The target is a rhodanese domain-containing protein from Cytophagia: MQKNTFTDISLSEMQQLRSNTDTVVVDVRESWEFEEFNEGGINIPLADIRQKRDLLDPFQTIIVICTNGVRSKVAAMDYCRVPEWADKKILHVKGGIIESV

The starting minibinder is: RKELEARIIEEFSRIAAKNPKFYSKFLKLAERHASNDDSIVTIIEEAFFEFADPDDLWDDIIELAELVDEYENQ

Backbone model:
Amino acid sequence: MQKNTFTDISLSEMQQLRSNTDTVVVDVRESWEFEEFNEGGINIPLADIRQKRDLLDPFQTIIVICTNGVRSKVAAMDYCRVPEWADKKILHVKGGIIESV
Amino acid sequence: RKELEARIIEEFSRIAAKNPKFYSKFLKLAERHASNDDSIVTIIEEAFFEFADPDDLWDDIIELAELVDEYENQ
Repeated sequence: MQKNTFTDISLSEMQQLRSNTDTVVVDVRESWEFEEFNEGGINIPLADIRQKRDLLDPFQTIIVICTNGVRSKVAAMDYCRVPEWADKKILHVKGGIIESV
Repeated sequence: RKELEARIIEEFSRIAAKNPKFYSKFLKLAERHASNDDSIVTIIEEAFFEFADPDDLWDDIIELAELVDEYENQ
């Protein structure tokens, strides 16, 4: 009923889950970081996530990633506080693209 | 890494000085964790997750997250 937490997943699990059309990967790094290399998805820099929430409305599962998990954890927490998204599954790639421990 | 912890404490102090509400919430969190031997970096990270909600603090939380991210990438 009420959803106010996210679930940690691995980079490998992200790659498996993203094949579902109901699922979106959100990379919250800066655009220059995304352009240099990325693991796909859409790029919404952390500072912009509140302004661009509506881009994610069509998806039932939102996977959030950054380089090492720090910025994406902030984004994941913020997404869990969106009341209209209580039914969405919020997943966080722990350790990010570099799989930091 | 110890040098980097000192840098992040210094950078955190500059941000917290600009935003007394964030600093006071951080102090409450640090007080709660004082007895369990947590590092200051861990306490700062937990402050992000406690305070990511307040609209007044969102820009400051973003800035601190970027500083912690920089620390973790070195």

Every structure and effect described here is computed rather than measured, resting on a prediction of how well the two proteins fit together.

What does Phe48→Tyr + Phe49→Met + Ile62→Met + Glu72→Lys do to the binder? On the target, Phe48 meets Val74, Phe49 meets Lys73 and Met77, Ile62 meets Leu46 and Ala47, and Glu72 meets Val70.

Result: The combination is predicted to be harmful, and no reliable binding arrangement emerges. Four packing residues change together, so none can be singled out. The starting design remains the parent, on which the next candidate is built.

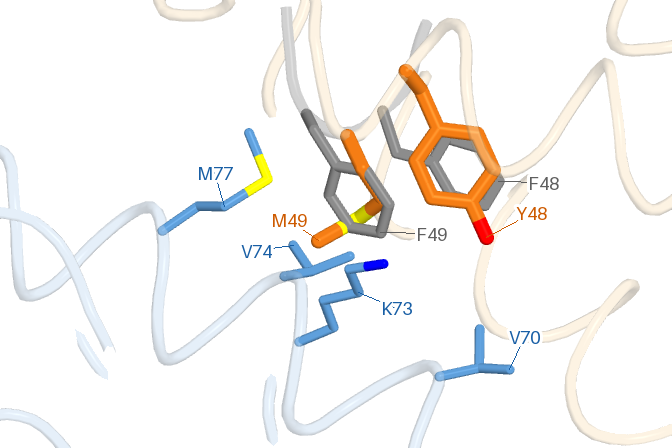
Phe49→Met and Phe48→Tyr, with old side chains gray, new ones orange, and target Val70, Lys73, Val74 and Met77 blue. Each close-up shows one of several predicted models, with close polar atoms joined by dashes; only those that persist from model to model count as bonds in the text.

How does Asp69→Ser fare? Asp69 hydrogen-bonds to target Asn68, rests against Val70 and Arg71, and forms a salt bridge with that arginine, but also lies near the target's negative Glu33.

Result: This replacement is predicted to be helpful and is carried forward. Ser69 keeps the packing and bonds to Asn68, now with a backbone hydrogen bond too. Binder Pro54 gains a backbone bond to target Arg50 and binder Ile61 reaches target Val74, while binder Glu72 loses its packing against Val70. A small polar group that escapes Glu33's repulsion may be worth more than the salt bridge.

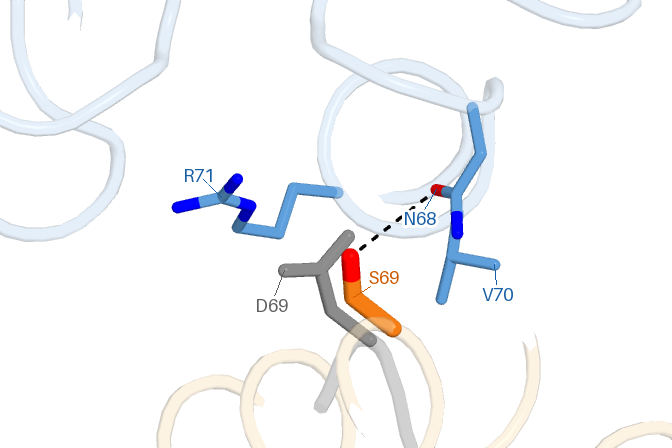
Asp69→Ser beside target Asn68, Val70 and Arg71.

What follows from Pro54→Asp + Ser69→Trp? Pro54, in a loop, contacts target Arg50 and Arg81; Ser69, in helix 4, bonds to target Asn68.

Result: The pair is predicted to be strongly deleterious and is dropped. The binder cannot be placed with confidence, perhaps because tryptophan is too bulky for serine's spot, though Asp54 may contribute.

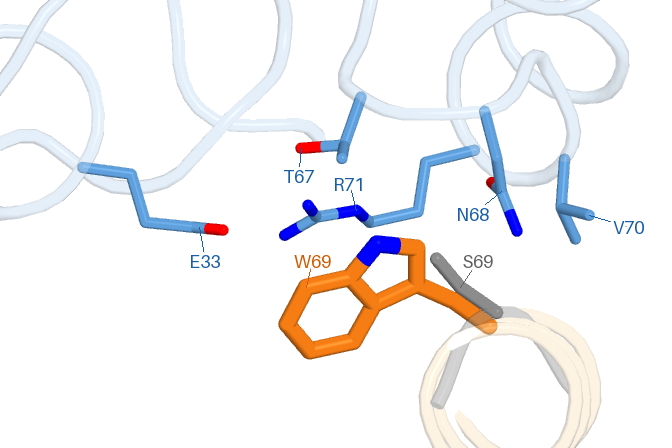
Ser69→Trp with target Glu33, Thr67, Asn68, Val70 and Arg71.

What about Phe49→Tyr + Ala52→Val + Asp53→Gly? Phe49, in helix 3, now lies against target Val74 and Met77; the two loop residues make no steady contact.

Result: Predicted to be highly beneficial, this candidate becomes the parent. Tyr49 hydrogen-bonds to the backbone of target Val70 and packs against Lys73, Val74 and Met77. Val52 covers target Val74, Met77 and Asp78, and Gly53 takes over the backbone bond to target Arg50 from Pro54, which also leaves target Arg81. Fuller burial of the hydrophobic patch probably helps, but the credit belongs to the set.

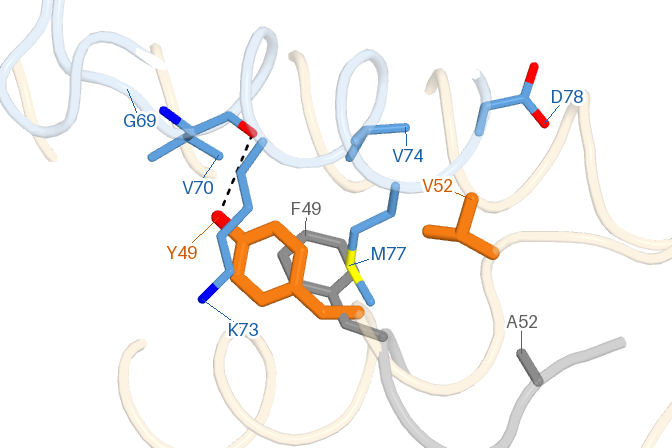
Phe49→Tyr and Ala52→Val near target Val70, Lys73, Val74, Met77 and Asp78.

What is the effect of Ala65→Tyr? This helix 4 alanine grazes target Leu46, Val70, Arg71 and Val74.

Result: The replacement is predicted to be very harmful, leaving no dependable model of the complex. Alanine's light contacts probably mark a tight space with no room for a ring. The parent stays.

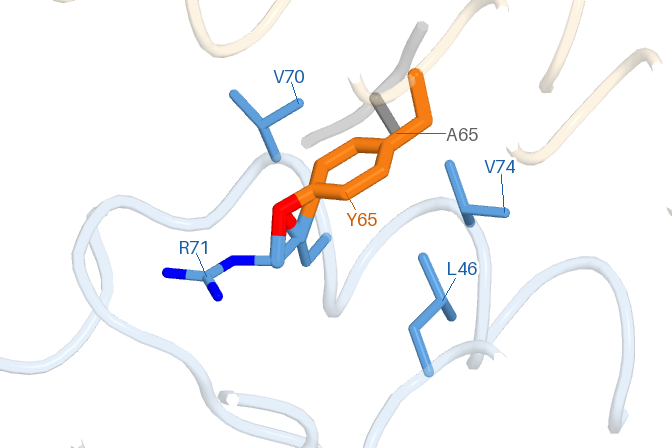
Ala65→Tyr among target Leu46, Val70, Arg71 and Val74.

How does Phe48→Met compare with the parent? Phe48, in helix 3, now only brushes target Val70 and Val74.

Result: Methionine is predicted to be beneficial and is kept. It settles against Val74, although binder Tyr49 loses its bond to the Val70 backbone. A flexible, unbranched chain may follow this surface better than a rigid ring.

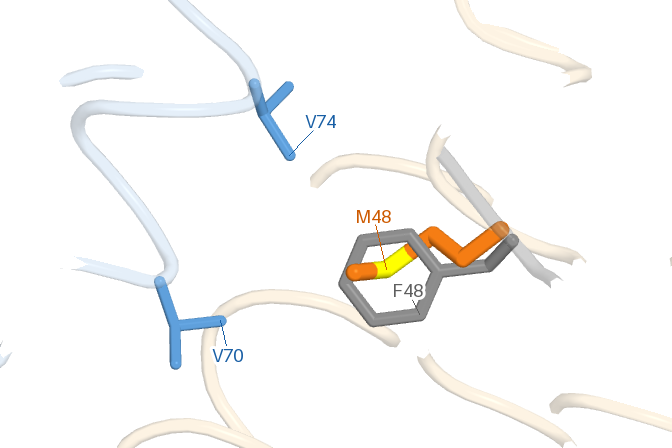
Phe48→Met beside target Val70 and Val74.

What happens with Met48→Thr + Tyr49→Gln + Asp55→Leu? Met48 and Tyr49 share target Val74, Tyr49 also meets target Lys73, and Asp55 forms a salt bridge with target Arg50.

Result: The set is predicted to be severely deleterious and is discarded. Thr48 shifts to target Met77, which Gln49 scarcely reaches, and Leu55 touches Arg50 without pairing its charge. Binder Val52 trades target Val74 for Arg81, and binder Glu45 pairs with Lys73. Uncovering Val74 and losing the Arg50 salt bridge are plausible costs.

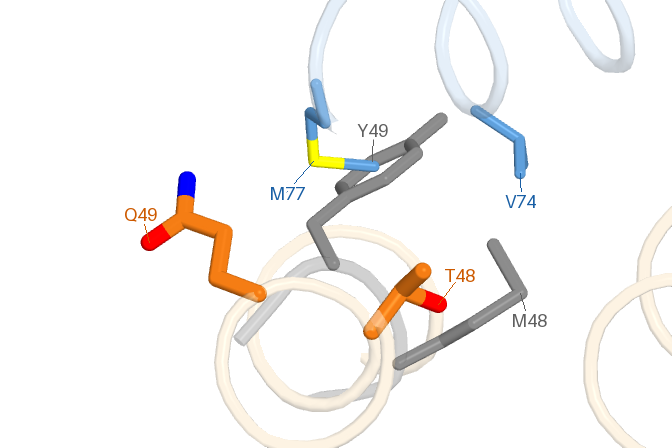
Tyr49→Gln and Met48→Thr near target Val74 and Met77, with the old binder laid onto the new pose.

What does Glu45→Asp + Ile62→Arg + Glu66→Lys do? Glu45 grazes target Val70, Ile62 covers target Leu46 and Ala47, and Glu66 sits near the like-charged target Glu30.

Result: This candidate is predicted to be very harmful, and its placement is uncertain. Arginine may suit the nonpolar patch poorly, but its effect is not isolated. The parent stands.

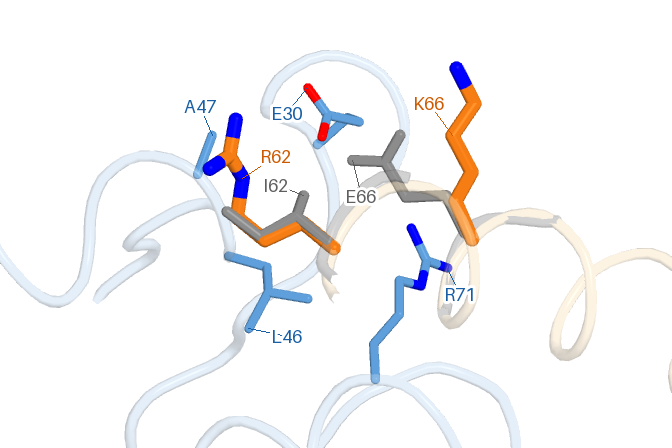
Ile62→Arg and Glu66→Lys with target Glu30, Leu46, Ala47 and Arg71.

And Glu45→Asp alone? The glutamate, in helix 3, has only its slight contact with target Val70.

Result: The replacement is predicted to be strongly deleterious and is not kept. Asp45 grazes Val70 too, so the contacts do not explain this. It could, however, account for the previous candidate's decline.

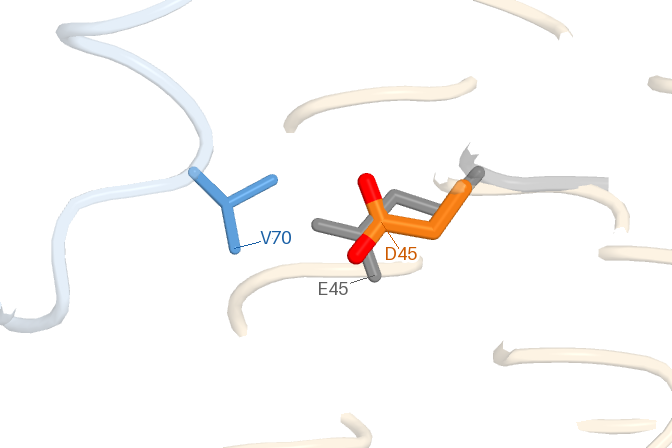
Glu45→Asp beside target Val70.

How does Trp58→Gln + Ile61→Tyr fare? From helix 4, Trp58 spans target Ile49, Arg50, Val74 and Asp78, while binder Ile61 lightly touches Val74.

Result: Together they are predicted to be very harmful, with no trustworthy bound structure, and are dropped. Glutamine probably cannot replace tryptophan's broad surface, and Tyr61 may add crowding.

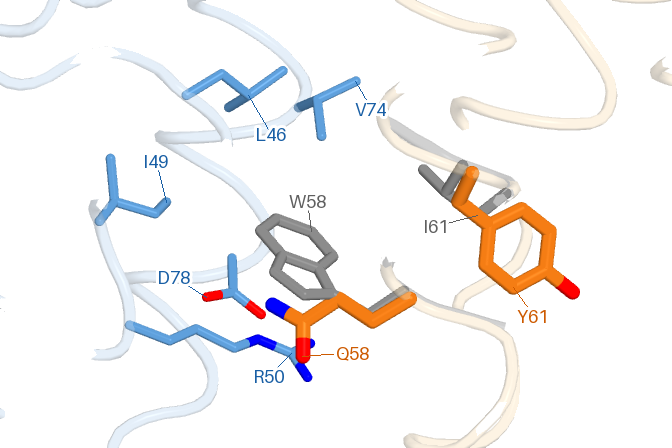
Trp58→Gln and Ile61→Tyr laid onto the parent's pose, with target Leu46, Ile49, Arg50, Val74 and Asp78.

What comes of Asp37→Gly + Glu66→Ser? Asp37 lies in a loop without steady target contact; Glu66, in helix 4, is close to target Glu30.

Result: The pair is predicted to be helpful and joins the parent. Gly37 also lacks steady contact, and Ser66 brushes target Arg71. Relief of repulsion from Glu30 is a likely reason, though the loop change may matter.

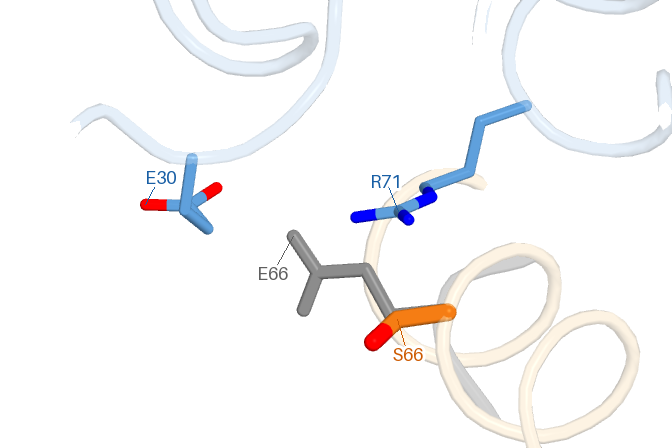
Glu66→Ser with target Glu30 and Arg71.

What about Pro54→Asn + Ile62→Val + Val68→Ile + Glu72→Asn? Ile62 rests on target Leu46 and Ala47, and Val68 on target Val70. Pro54 grazes target Arg50, and Glu72 skims target Asn68 and Val70.

Result: The candidate is predicted to be neutral, so the parent stays. Asn54 loses contact, while the other three keep their partners. Binder Gly53 switches its bond from target Arg50 to Arg81, and binder Trp58 and Ser69 gain target Leu46 and Arg71, respectively. The similar hydrophobic side chains seem to do similar work.

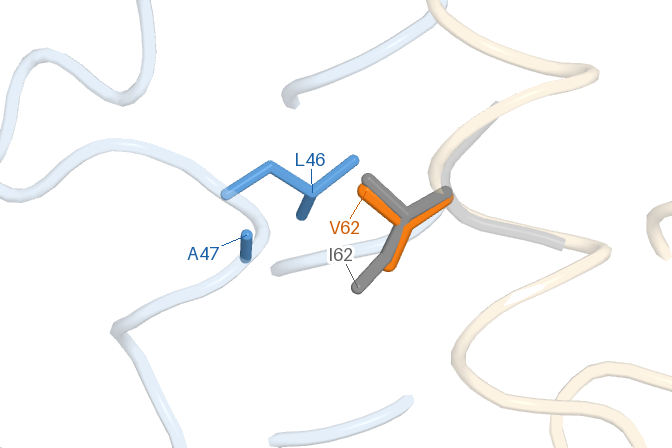
Ile62→Val beside target Leu46 and Ala47.

What follows from Met48→Val + Ile62→Ser + Ser66→Leu + Asn73→Glu? Met48 covers target Val74, and Ile62 target Leu46 and Ala47. Ser66 brushes target Arg71, and Asn73 skims target Thr67, Asn68 and Ile98.

Result: These replacements are predicted to be harmful and are set aside. Ser62 keeps its partners and bonds to the Ala47 backbone, Leu66 leans on Arg71, and Glu73 grazes Thr67 and Asn68. Binder residues 49, 51 and 52 engage target Arg81, but Val48 hardly reaches Val74, and binder Val52 leaves target Val74, Met77 and Asp78. The new contacts apparently cannot repay that lost packing.

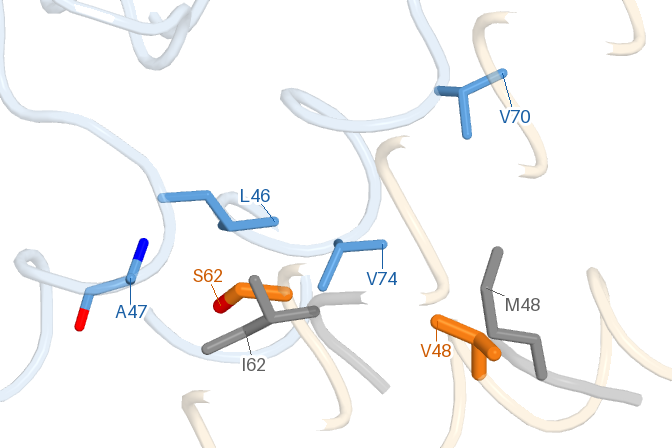
Ile62→Ser and Met48→Val with target Leu46, Ala47, Val70 and Val74.

What does Glu45→Pro + Asp55→Glu + Ala65→Ile do? Glu45 grazes target Val70, Asp55 pairs with target Arg50, and Ala65 lightly meets target Leu46, Val70, Arg71 and Val74.

Result: Predicted to be highly deleterious, the set is discarded. Pro45 has no steady contact, and Glu55 loses the salt bridge. Ile65 presses against Val70, Arg71 and Val74, while binder Met48 and Tyr49 lose Val74 and binder Ser69 loses a bond to target Asn68. Isoleucine may wedge the surfaces apart, and proline may disturb helix 3.

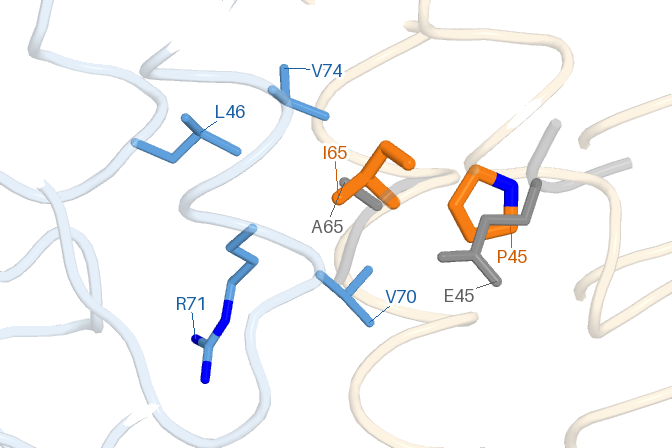
Ala65→Ile and Glu45→Pro near target Leu46, Val70, Arg71 and Val74.

How does Tyr49→Val + Trp58→Tyr + Val68→Arg + Ser69→Thr fare? Tyr49 meets target Lys73 and Val74, and Trp58 target Ile49, Arg50, Val74 and Asp78. Val68 and Ser69 share target Val70, with Ser69 bonded to target Asn68.

Result: The combination is predicted to be very harmful, yielding no convincing complex, and the parent remains. Shrinking two aromatic residues and placing a charge by Val70 could each contribute.

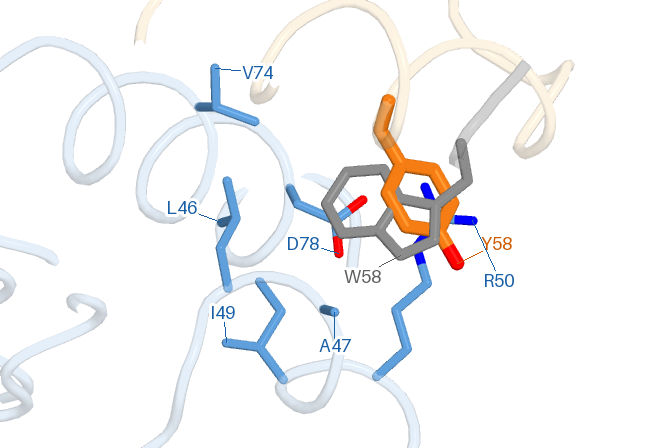
Trp58→Tyr laid onto the parent's pose, with target Leu46, Ala47, Ile49, Arg50, Val74 and Asp78.

What happens with Glu45→Arg + Met48→Leu + Tyr49→Gln + Ser69→Gln? Between them, the old residues contact target Asn68, Val70, Lys73 and Val74.

Result: This candidate is predicted to be severely deleterious and is dropped. Its binding arrangement is unresolved, so the loss of the ring at 49 and the extra length at 69 are only possible causes.

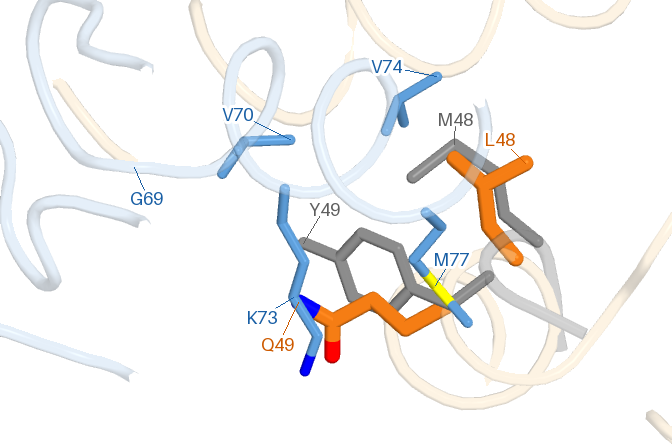
Tyr49→Gln and Met48→Leu laid onto the parent's pose, with target Gly69, Val70, Lys73, Val74 and Met77.

What is the effect of Arg1→Ser + Tyr23→Ala + Glu45→Gln + Asn73→Ser? The first two lack steady target contact; Glu45 grazes target Val70, and Asn73 target Thr67, Asn68 and Ile98.

Result: The set is predicted to be harmless but brings no gain, so the parent stays. Ser1 and Ala23 remain off the interface, and Gln45 still grazes Val70. Ser73 bonds to Asn68, and binder Ser69 gains target Arg71. Since glutamine is tolerated here, length may matter more than charge at 45.

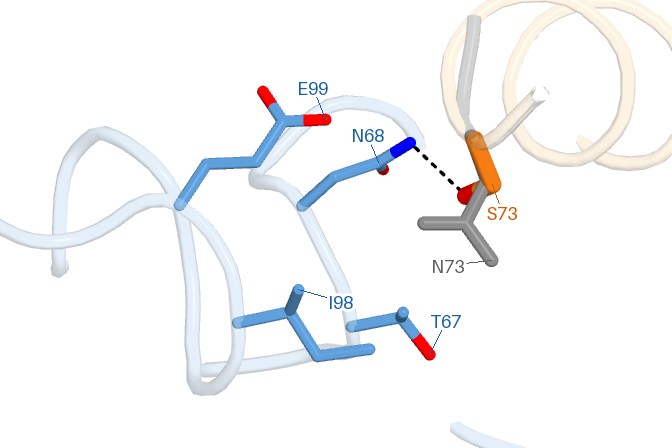
Asn73→Ser near target Thr67, Asn68, Ile98 and Glu99.

What comes of Lys25→Arg + Lys28→Glu + Arg32→Leu + Ile62→Val? The first three, in helix 2, have no steady target contact; Ile62 lies on target Leu46 and Ala47.

Result: The candidate is predicted to be beneficial and becomes the parent. The helix 2 residues stay out of contact, Val62 keeps both partners, and binder Trp58 adds Leu46. Valine may make room for tryptophan, but the same contact appeared in the neutral candidate carrying Val62, so helix 2 may contribute indirectly.

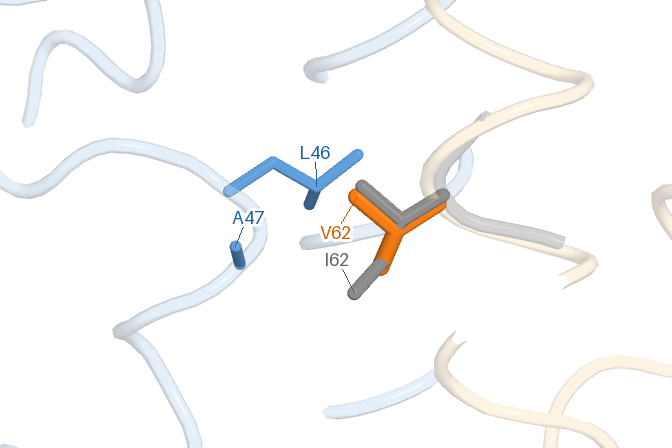
Ile62→Val with target Leu46 and Ala47.

How does Ala65→Ser compare? In this parent, Ala65 rests against target Arg71.

Result: Serine is predicted to be neutral, and alanine is retained. Ser65 keeps the Arg71 contact, probably because, unlike tyrosine or isoleucine, it is close to alanine in size.

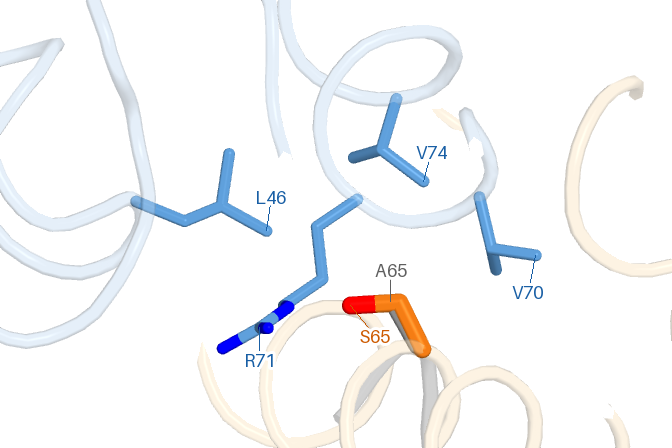
Ala65→Ser among target Leu46, Val70, Arg71 and Val74.

The best design overall, with a confidently modelled interface and a large predicted improvement on the start, is: RKELEARIIEEFSRIAAKNPKFYSRFLELAELHASNGDSIVTIIEEAMYEFVGPDDLWDDIVELASLVSEYENQ

It carries Lys25→Arg + Lys28→Glu + Arg32→Leu + Asp37→Gly + Phe48→Met + Phe49→Tyr + Ala52→Val + Asp53→Gly + Ile62→Val + Glu66→Ser + Asp69→Ser.

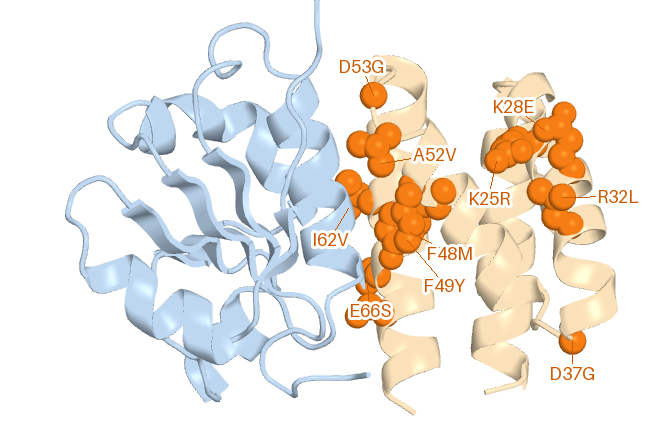
The final complex, with the target pale blue, the binder pale orange, and side chains that differ from the start as orange spheres.

The predictions favor a binder that surrounds target Val74 with hydrophobic side chains: flexible Met48, aromatic Tyr49, compact Val52, broad Trp58 and Ile61. Valine or isoleucine at binder positions 62 and 68 extends the cover to target Leu46, Ala47 and Val70. Polar contacts flank this patch, with the binder's Gly53 backbone and Asp55 engaging target Arg50, and its small, uncharged Ser69 bonding to target Asn68.

They also favor a small residue at binder position 65 and the length of glutamate or glutamine at 45. Designs are predicted to do better when they avoid acidic side chains near target Glu30 and Glu33, bulk at binder positions 65 and 69, and peripheral contacts gained at the expense of packing around target Val74.